# Remodelling a nanobody against the ribonuclease P protein

The target is the protein component of ribonuclease P from Pseudomonadota: MVDQKKDLPRHLSRKKKTRGLPKQAKLLKAADYQYVFDKAVRSSDACFTVLARVGSQDMARLGMAFSKKRVKLAVARNRLKRITRESFRLTENKFRADYVVLAGPQCVRASNRQLFQSLENHWQKLGKKCEKLS

The starting nanobody is: QVQLQESGGGLVQAGGSLRLSCAASGNISSDPTMGWYRQAPGKERELVAGILIDDFTVYADSVKGRFTISRDNAKNTVYLQMNSLKPEDTAVYYCAVATSTPYNPDISDRYWGQGTQVTVSS

Modelled complex:
């Protein structure tokens, strides 16, 4: 909990809603991606392929690997990144693993609703697969 | 079983370029990840660059903008183009191939080449 710090001044403070993923919930280093890619469980549909591997952190973390080979336009890659981050943030009970999201063959044409539904299904399926391995 | 053959190392002056190659043969899964690691004397082996599923690439911060990883799928060969070389890049460079599946526990996490020396002089 962020509220564990002692003696913080609270002058005229208003609570603000949390936004976005914290840095600790992101795969930031090349080695983090390589680790997942080396030995992951997989869930795929027309929208996405998602890989997961139990990592060294006691929390779920997100990486995204939307390549130019799969998604040529930068605006399309940015749309997929935004939707993926939002789905990951909003799904609070994910199994504690490292997740990497890859584009599926129909991701660019899919509606936002279809993309969110795909990701939610993947989080659940991968959680079950990771739990069985742990 | 996977066999890796590295080439392209050598001695080069600072600011120069080298291109490393690594040919992979043997029983390679349909979605391998491939990468280059390096180990300088007295240091731990570190990931330099990886080429992952769908040719998604990752780079160590110390080499971004200078090194480029690429792959020729027809030859099962991964390349590392190293430009603007610095003395700090001096190391033995190792090729690695990772194959994995949760349904075949006999497949190892990572196979390694024997390494190729890169020496960058001032």
């Amino acid at each position: 909990m962020v509220d564990q710090k002692k003696d913080l001044p609270r002058h005229l403070s208003r609570k603000k809603k949390t936004r976005g993923l914290p840095k600790q919930a992101k795969l930031l280093k090349a080695a983090d991606y390589q680790y997942v890619f080396d030995k992951a469980v997989r869930s795929s549909d027309a929208c996405f392929t998602v890989l997961a591997r139990v990592g060294s952190q006691d929390m779920a973390r997100l990486g995204m690997a939307f390549s130019k080979k799969r998604v040529k336009l930068a605006v399309a890659r940015n749309r997929l990144k935004r939707i993926t981050r939002e789905s990951f943030r909003l799904t609070e009970n994910k199994f504690r693993a490292d997740y990497v999201v890859l584009a599926g063959p129909q991701c660019v044409r899919a509606s936002n609703r279809q993309l969110f539904q795909s990701l939610e299904n993947h989080w659940q399926k991968l959680g079950k697969k990771c739990e069985k391995l742990s | 079983q996977v066999q890796l053959q590295e080439s392209g190392g050598g001695l080069v002056q600072a600011g120069g370029s080298l291109r490393l190659s690594c040919a992979a043969s043997g029983n390679i899964s349909s979605d391998p990840t491939m990468g280059w690691y390096r180990q300088a004397p007295g240091k731990e082996r570190e990931l330099v660059a990886g080429i992952l599923i769908d040719d998604f690439t990752v780079y160590a911060d110390s080499v971004k903008g200078r090194f480029t990883i690429s792959r020729d799928n027809a030859k099962n060969t991964v390349y590392l183009q190293m430009n603007s070389l610095k003395p700090e890049d001096t190391a033995v460079y190792y090729c690695a191939v990772a194959t994995s599946t949760p349904y075949n526990p006999d497949i190892s996490d990572r196979y390694w080449g024997q390494g190729t020396q890169v020496t960058v002089s001032s």

Residues are numbered sequentially along each chain, not by an antibody scheme. All structures and binding effects here are computed predictions, not experimental measurements.

The site centres on a helical stretch of the target carrying Tyr33, Phe37 and Asp38. The binder's CDR2 covers the aromatic rings with Leu52, Ile53, Phe56 and Val58, while its Asp54 and Asp55 meet a basic target loop at Arg70 and Lys69. Binder Thr33 in CDR1 and Arg110 in CDR3 engage target Asp38. Each variant is built on the incumbent, the best design so far, and compared with it.

## Phe52, Trp56, Ile58 and Ile109

With phenylalanine in place of Leu52, tryptophan in place of Phe56, and isoleucine in place of both Val58 and Asp109, the predicted interface is far less stable. The original residues at 52, 56 and 58 all lie against target Tyr33. Enlarging them together may crowd that ring, but no reliable pose emerges to show it.

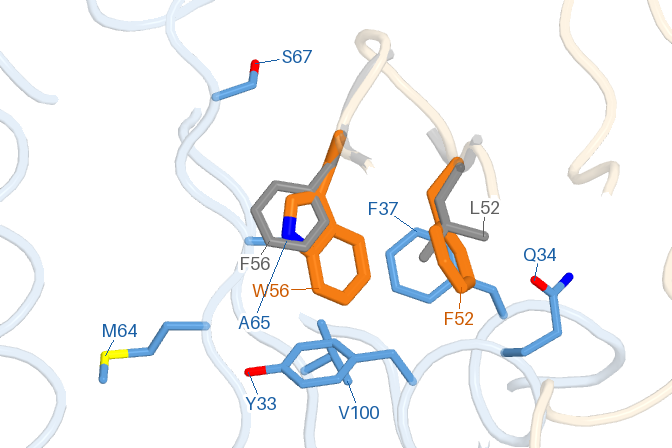
Trp56 and Phe52 overlaid on the incumbent's pose near target Tyr33 and Phe37, with old side chains gray, new ones orange and target residues blue. These views use one predicted model apiece and draw its polar contacts as dashes; a bond that most other predictions lack is treated as absent in the text.

## Gln31, Phe33, His34 and Tyr54

Modelling glutamine in place of Asp31, phenylalanine in place of Thr33, histidine in place of Met34 and tyrosine in place of Asp54 gives severely impaired binding. The placement is uncertain, but Phe33 lacks threonine's hydroxyl for bonding to target Asp38, and Tyr54 cannot keep the salt bridge to target Arg70. Either loss could contribute.

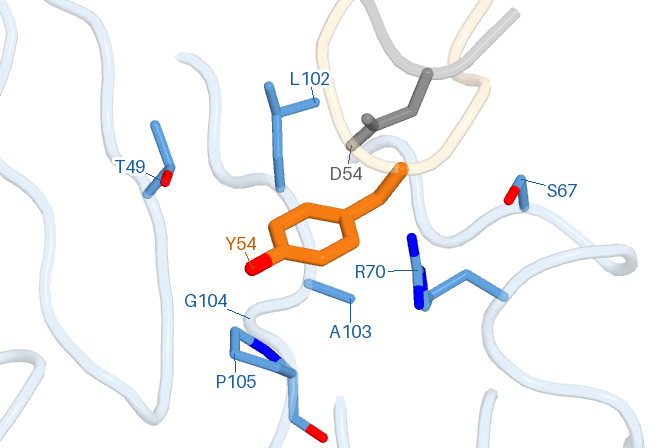
Tyrosine in place of Asp54, near target Ser67 and Arg70.

## His110

The variant with histidine in place of Arg110 is predicted to lose much of its affinity. It has no dependable pose. Histidine, shorter and mostly neutral, probably cannot sustain arginine's salt bridge to target Asp38.

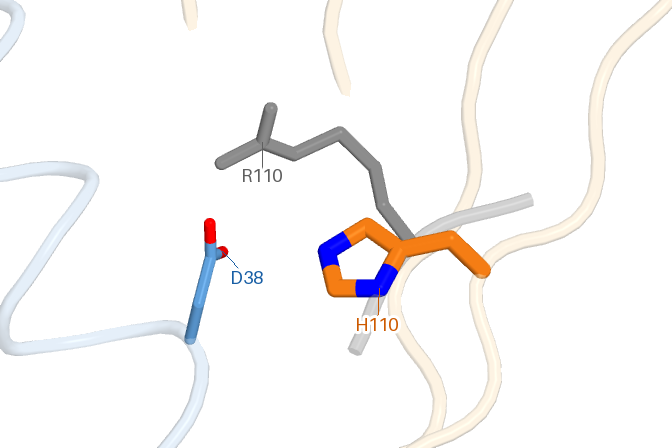
Histidine in place of Arg110, with target Asp38.

## Glu54, Tyr56, Leu98 and Tyr100

Glutamate in place of Asp54, tyrosine in place of both Phe56 and Ser100, and leucine in place of Ala98 are expected to lower affinity sharply. Glutamate may be too long for the pairing with target Arg70, or Tyr100 too bulky where serine only grazes target Asp38. Without a credible complex, the cause stays open.

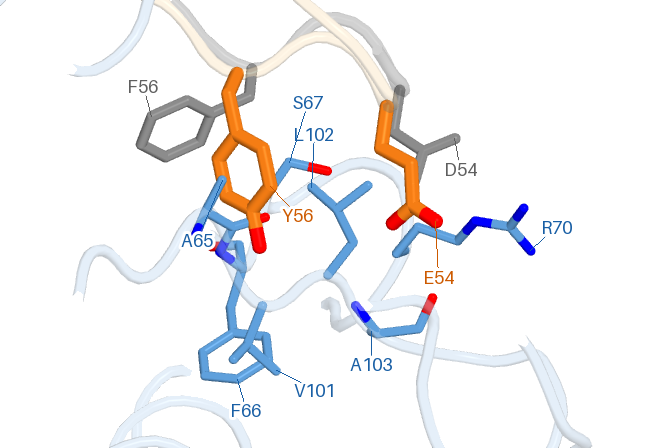
Glu54 and Tyr56 overlaid on the incumbent's pose, near target Ala65, Ser67 and Arg70.

## Phe110

With phenylalanine in place of Arg110, the modelled interface is much less stable. Again no clear pose results. A hydrophobic ring serves no better than histidine, suggesting that target Asp38 needs a long, positively charged partner.

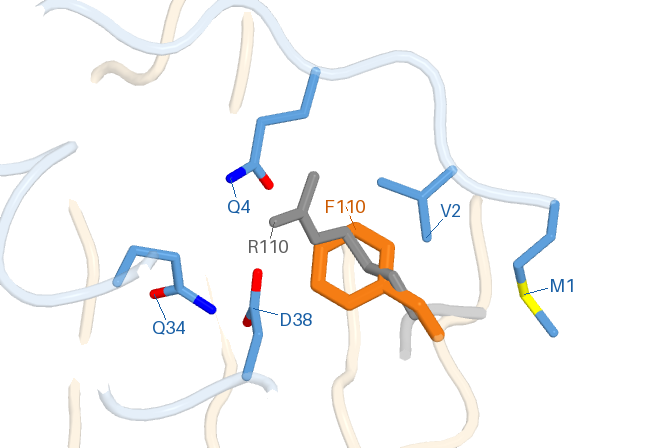
Phenylalanine in place of Arg110, with target Gln34 and Asp38.

## Ala56

For alanine in place of Phe56, the calculation gives greatly impaired binding. The ring lies against target Tyr33 and Ala65, and without it the binder finds no settled position. A methyl group presumably leaves too much of this patch uncovered.

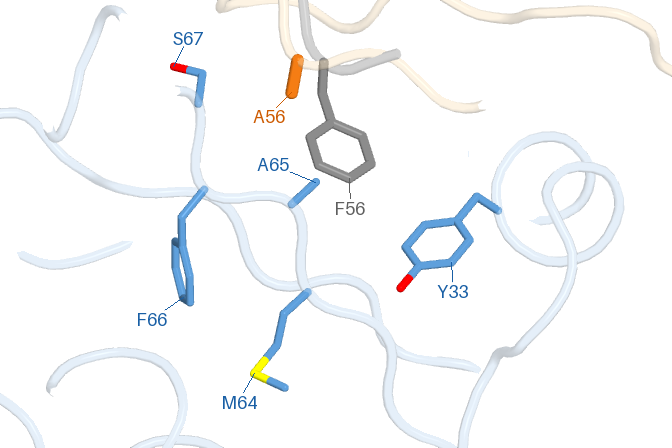
Alanine in place of Phe56, near target Tyr33 and Ala65.

## Asp100

The variant with aspartate in place of Ser100 suffers a large predicted loss of affinity. Serine merely brushes target Asp38, so there is little contact to lose. Repulsion between neighbouring carboxylates is plausible, though the pose is too uncertain to confirm it.

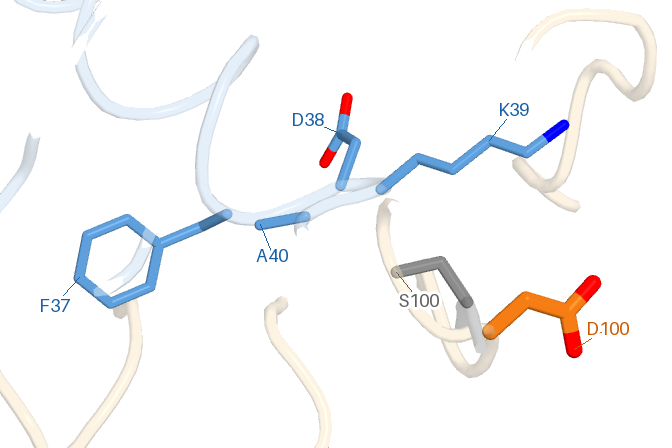
Asp100 overlaid on the incumbent's pose, near target Asp38 and Lys39.

## Ala50, Gly54, Gly55 and Asn102

Alanine in place of Gly50, glycine in place of both Asp54 and Asp55, and asparagine in place of Pro102 are expected to cut affinity steeply. No convincing complex forms. The glycines remove the charges paired with target Arg70 and Lys69, and may also loosen CDR2.

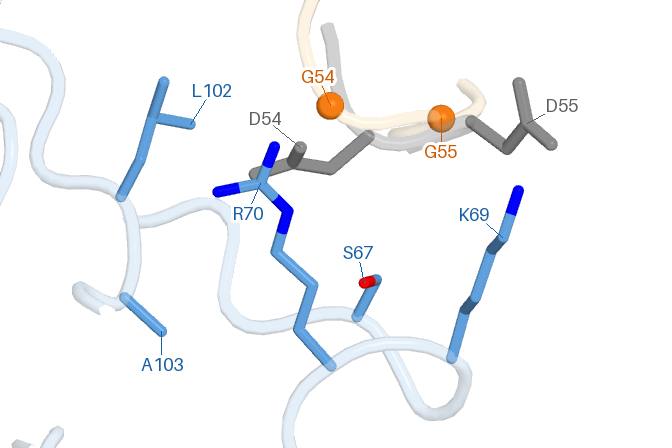
Glycines in place of Asp54 and Asp55, near target Lys69 and Arg70.

## Tyr50, Ile52, Thr100 and Pro103

With tyrosine in place of Gly50, isoleucine in place of Leu52, threonine in place of Ser100 and proline in place of Tyr103, the computed interface is far less stable. Gly50 just reaches target Gln34, and a ring may not fit there, although the geometry is unresolved. The starting design remains the incumbent.

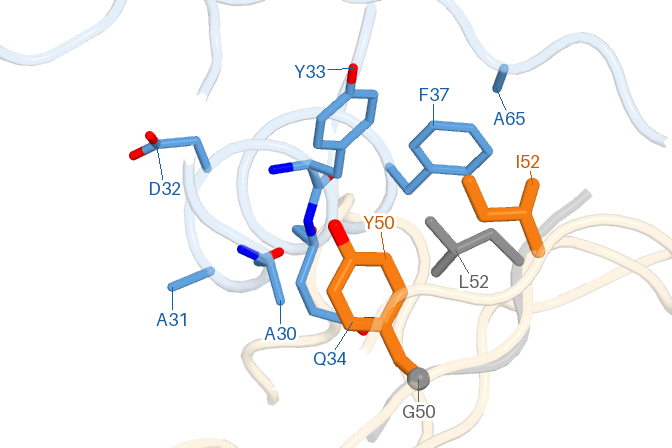
Ile52 and Tyr50 overlaid on the incumbent's pose, near target Tyr33, Gln34 and Phe37.

## Met33, Tyr56, Leu98 and Leu108

Modelling methionine in place of Thr33, tyrosine in place of Phe56, and leucine in place of both Ala98 and Ser108 gives greatly improved binding. This becomes the incumbent, and all four substitutions carry forward.

The binder shifts on the target. Met33 gives up the hydrogen bond to target Asp38 but stays on target Phe37, and Leu98 meets that same ring, whereas alanine lay against the aspartate. Both are well suited to burying an aromatic surface. Tyr56 leaves target Tyr33 to lie along target Ala65, Phe66 and Ser67. Where Ser108 had no lasting contact, Leu108 rests on target Ala40 and Arg42 and pairs its backbone with that of Ala40.

In the binder's framework, Tyr37 now touches target Gln34 and hydrogen-bonds to target Asp38, and Leu47 gains a backbone hydrogen bond with that glutamine. Meanwhile binder Leu52 leaves target Tyr33, and binder Ile53 leaves target Phe37. Better burial and backbone pairing plausibly outweigh the losses, but no single substitution can take the credit.

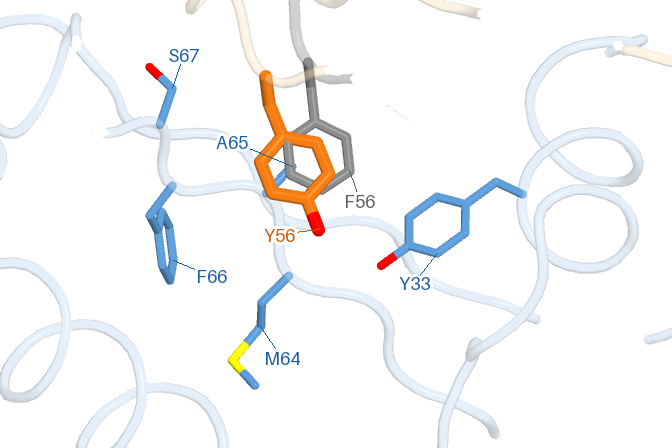
Tyrosine in place of Phe56, with target Ala65, Phe66 and Ser67.

## Ile30, Leu32, Arg52 and Arg56

The variant with isoleucine in place of Ser30, leucine in place of Pro32, and arginine in place of both Leu52 and Tyr56 is predicted to lose affinity heavily. In the incumbent, Leu52 sits against target Phe37 and Leu102, and Tyr56 lines the basic loop. Neither setting seems hospitable to a positive charge, though there is no trustworthy pose to inspect.

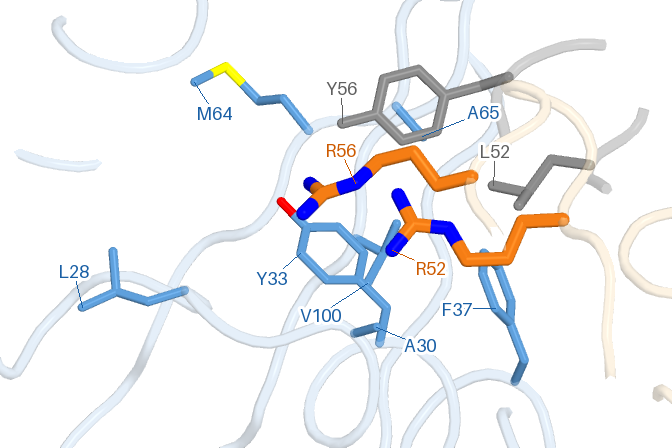
Arginines in place of Leu52 and Tyr56, near target Tyr33, Phe37 and Ala65.

## Ile98, Gln105, Val107 and Tyr109

Isoleucine in place of Leu98, glutamine in place of Pro105, valine in place of Ile107 and tyrosine in place of Asp109 are expected to lower affinity. Locally little changes: Ile98 still meets target Phe37, Gln105 keeps the backbone hydrogen bond to target Arg42, and the other two positions were marginal already. The cost may be indirect, since binder Tyr37 loses its bond to target Asp38 and binder Leu108 trades packing on target Ala40 for target Leu51.

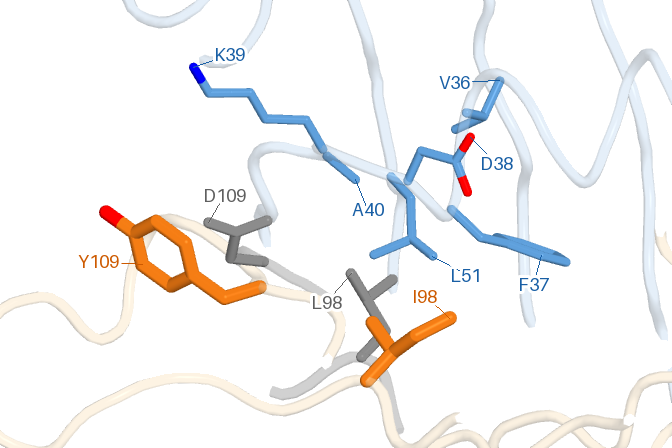
Isoleucine in place of Leu98 and tyrosine in place of Asp109, near target Phe37, Asp38 and Lys39.

## Asn54, Thr100, Gly105 and Glu109

With asparagine in place of Asp54, threonine in place of Ser100, glycine in place of Pro105 and glutamate in place of Asp109, the predicted interface is less stable. Asn54 preserves the contacts with target Ser67 and Arg70, and Glu109 makes no persistent contact. However, the incumbent's hydrogen bonds from Ser100 and the Pro105 backbone to target Arg42 disappear, as does that from binder Tyr37 to target Asp38. These losses probably account for the decline.

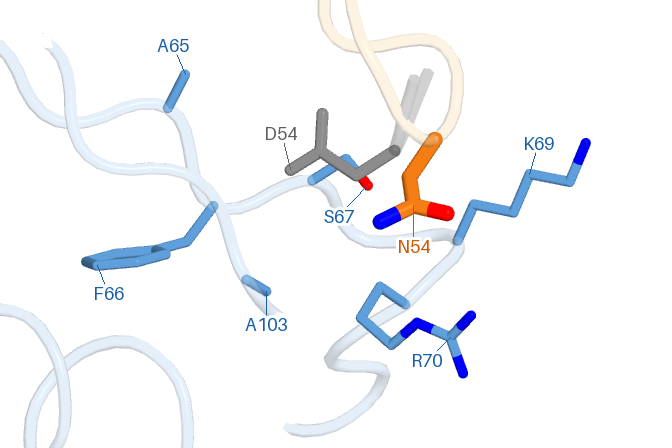
Asparagine in place of Asp54, with target Ser67 and Arg70.

## Gln106

For glutamine in place of Asp106, the calculation gives severely impaired binding. Glutamine retains the backbone pairing with target Arg42 and still touches target Lys129, but the salt bridge to that lysine is gone. With the other contacts preserved, the negative charge appears to be what matters.

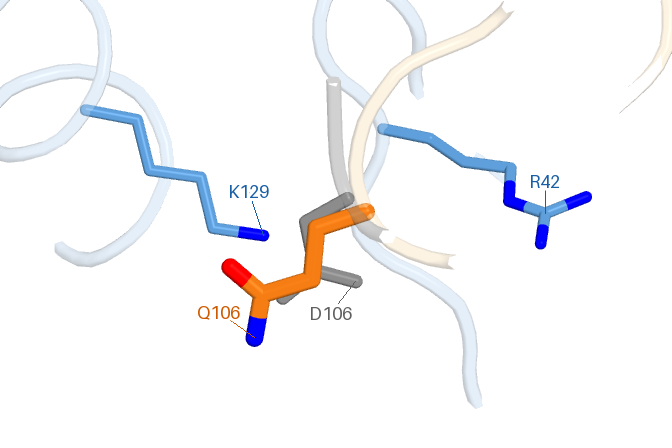
Glutamine in place of Asp106, with target Arg42 and Lys129.

## Phe56, Pro100, Phe108 and Asp110

The variant with phenylalanine in place of both Tyr56 and Leu108, proline in place of Ser100 and aspartate in place of Arg110 loses much of its computed affinity. It cannot be placed reliably. Asp110 sets an acid opposite target Asp38, a likely penalty given the earlier replacements of this arginine, and Pro100 has no hydroxyl to offer target Arg42.

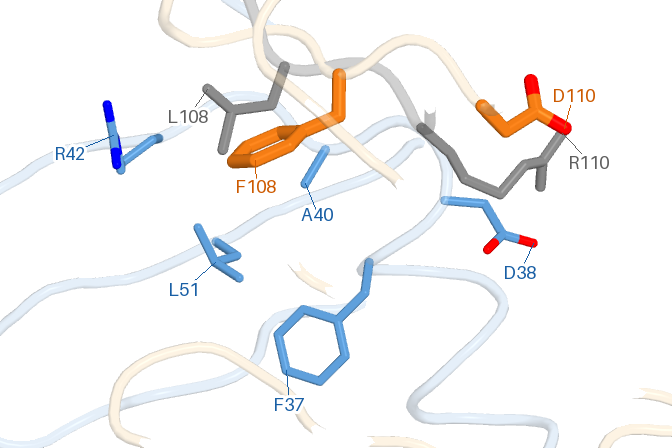
Phenylalanine in place of Leu108 and aspartate in place of Arg110, near target Asp38, Ala40 and Arg42.

## Gln52, Leu53, Gln59 and Pro98

Glutamine in place of both Leu52 and Tyr59, leucine in place of Ile53 and proline in place of Leu98 are expected to reduce affinity drastically. The pose is undefined, but Leu52 and Leu98 both cover target Phe37 in the incumbent. A polar amide and a compact, backbone-constraining proline probably replace them poorly.

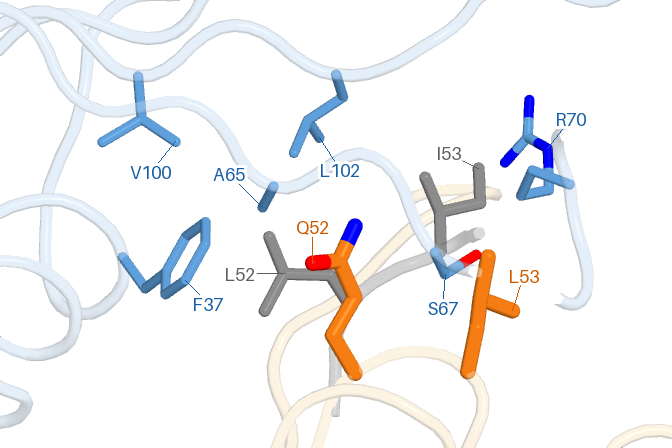
Glutamine in place of Leu52 and leucine in place of Ile53, near target Phe37 and Leu102.

## Phe52

With phenylalanine in place of Leu52, the predicted interface is more stable, and this variant becomes the incumbent. Leucine touched target Phe37 and Leu102; the ring gives up the former, keeps the latter and reaches target Tyr33, Ala65 and Val100, apparently filling the hydrophobic patch better. Binder Tyr37 and Ala96 now close onto target Phe37, while binder Val58 loses target Ala30.

The same substitution was part of the first variant, which fared far worse. Both its companions and the parent design differed there, so a poor combination need not condemn each of its members.

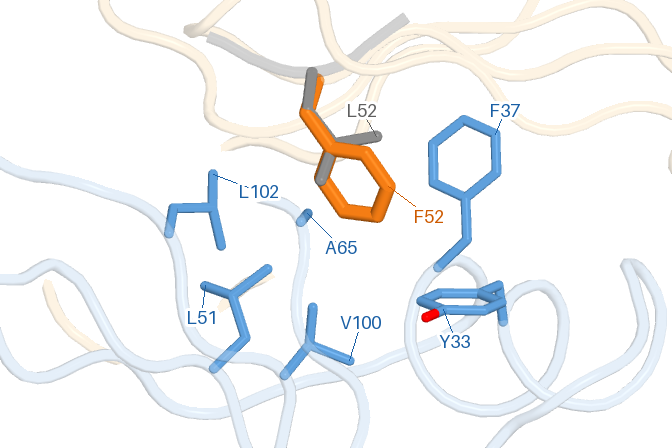
Phenylalanine in place of Leu52, among target Tyr33, Ala65, Val100 and Leu102.

## Met33, Phe52, Tyr56, Leu98 and Leu108 together

The best design overall carries these five substitutions and is predicted to bind far better than the start: QVQLQESGGGLVQAGGSLRLSCAASGNISSDPMMGWYRQAPGKERELVAGIFIDDYTVYADSVKGRFTISRDNAKNTVYLQMNSLKPEDTAVYYCAVLTSTPYNPDILDRYWGQGTQVTVSS

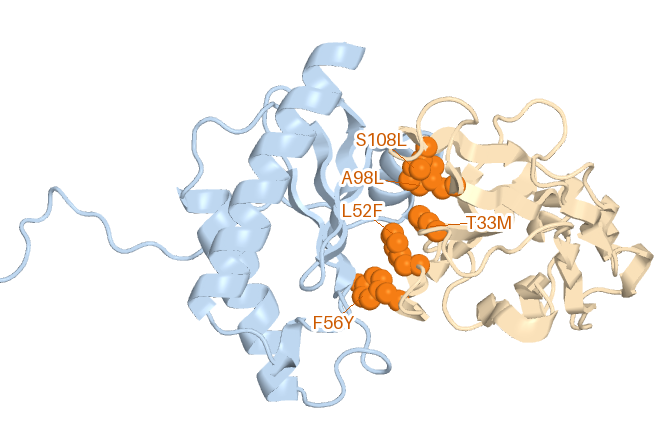
The final complex, with the target pale blue, the binder pale orange and side chains that differ from the start as orange spheres.

## What this target wants

The predictions favor a hydrophobic centre, with binder Met33 and Leu98 on target Phe37, phenylalanine at binder position 52 between target Tyr33 and Leu102, and an aromatic ring at binder position 56 beside target Ala65. Of the retained substitutions, only Phe52 is tested alone; the rest are supported as a group.

Around that centre, they favor a CDR3 whose backbone at Asp106, Leu108 and Arg110 pairs with target Arg42, Ala40 and Asp38, respectively. The clearest charge preferences are an acid at binder position 106 for target Lys129 and arginine at 110 for target Asp38. The hydrogen bonds from binder Tyr37 and Ser100 also look worth keeping.

They disfavor neutralizing either of those salt bridges, trimming the ring at binder position 56 or, at least in the starting pose, placing an acid at binder position 100. On the weaker evidence of combined substitutions, polar or charged side chains at binder position 52 are also best avoided.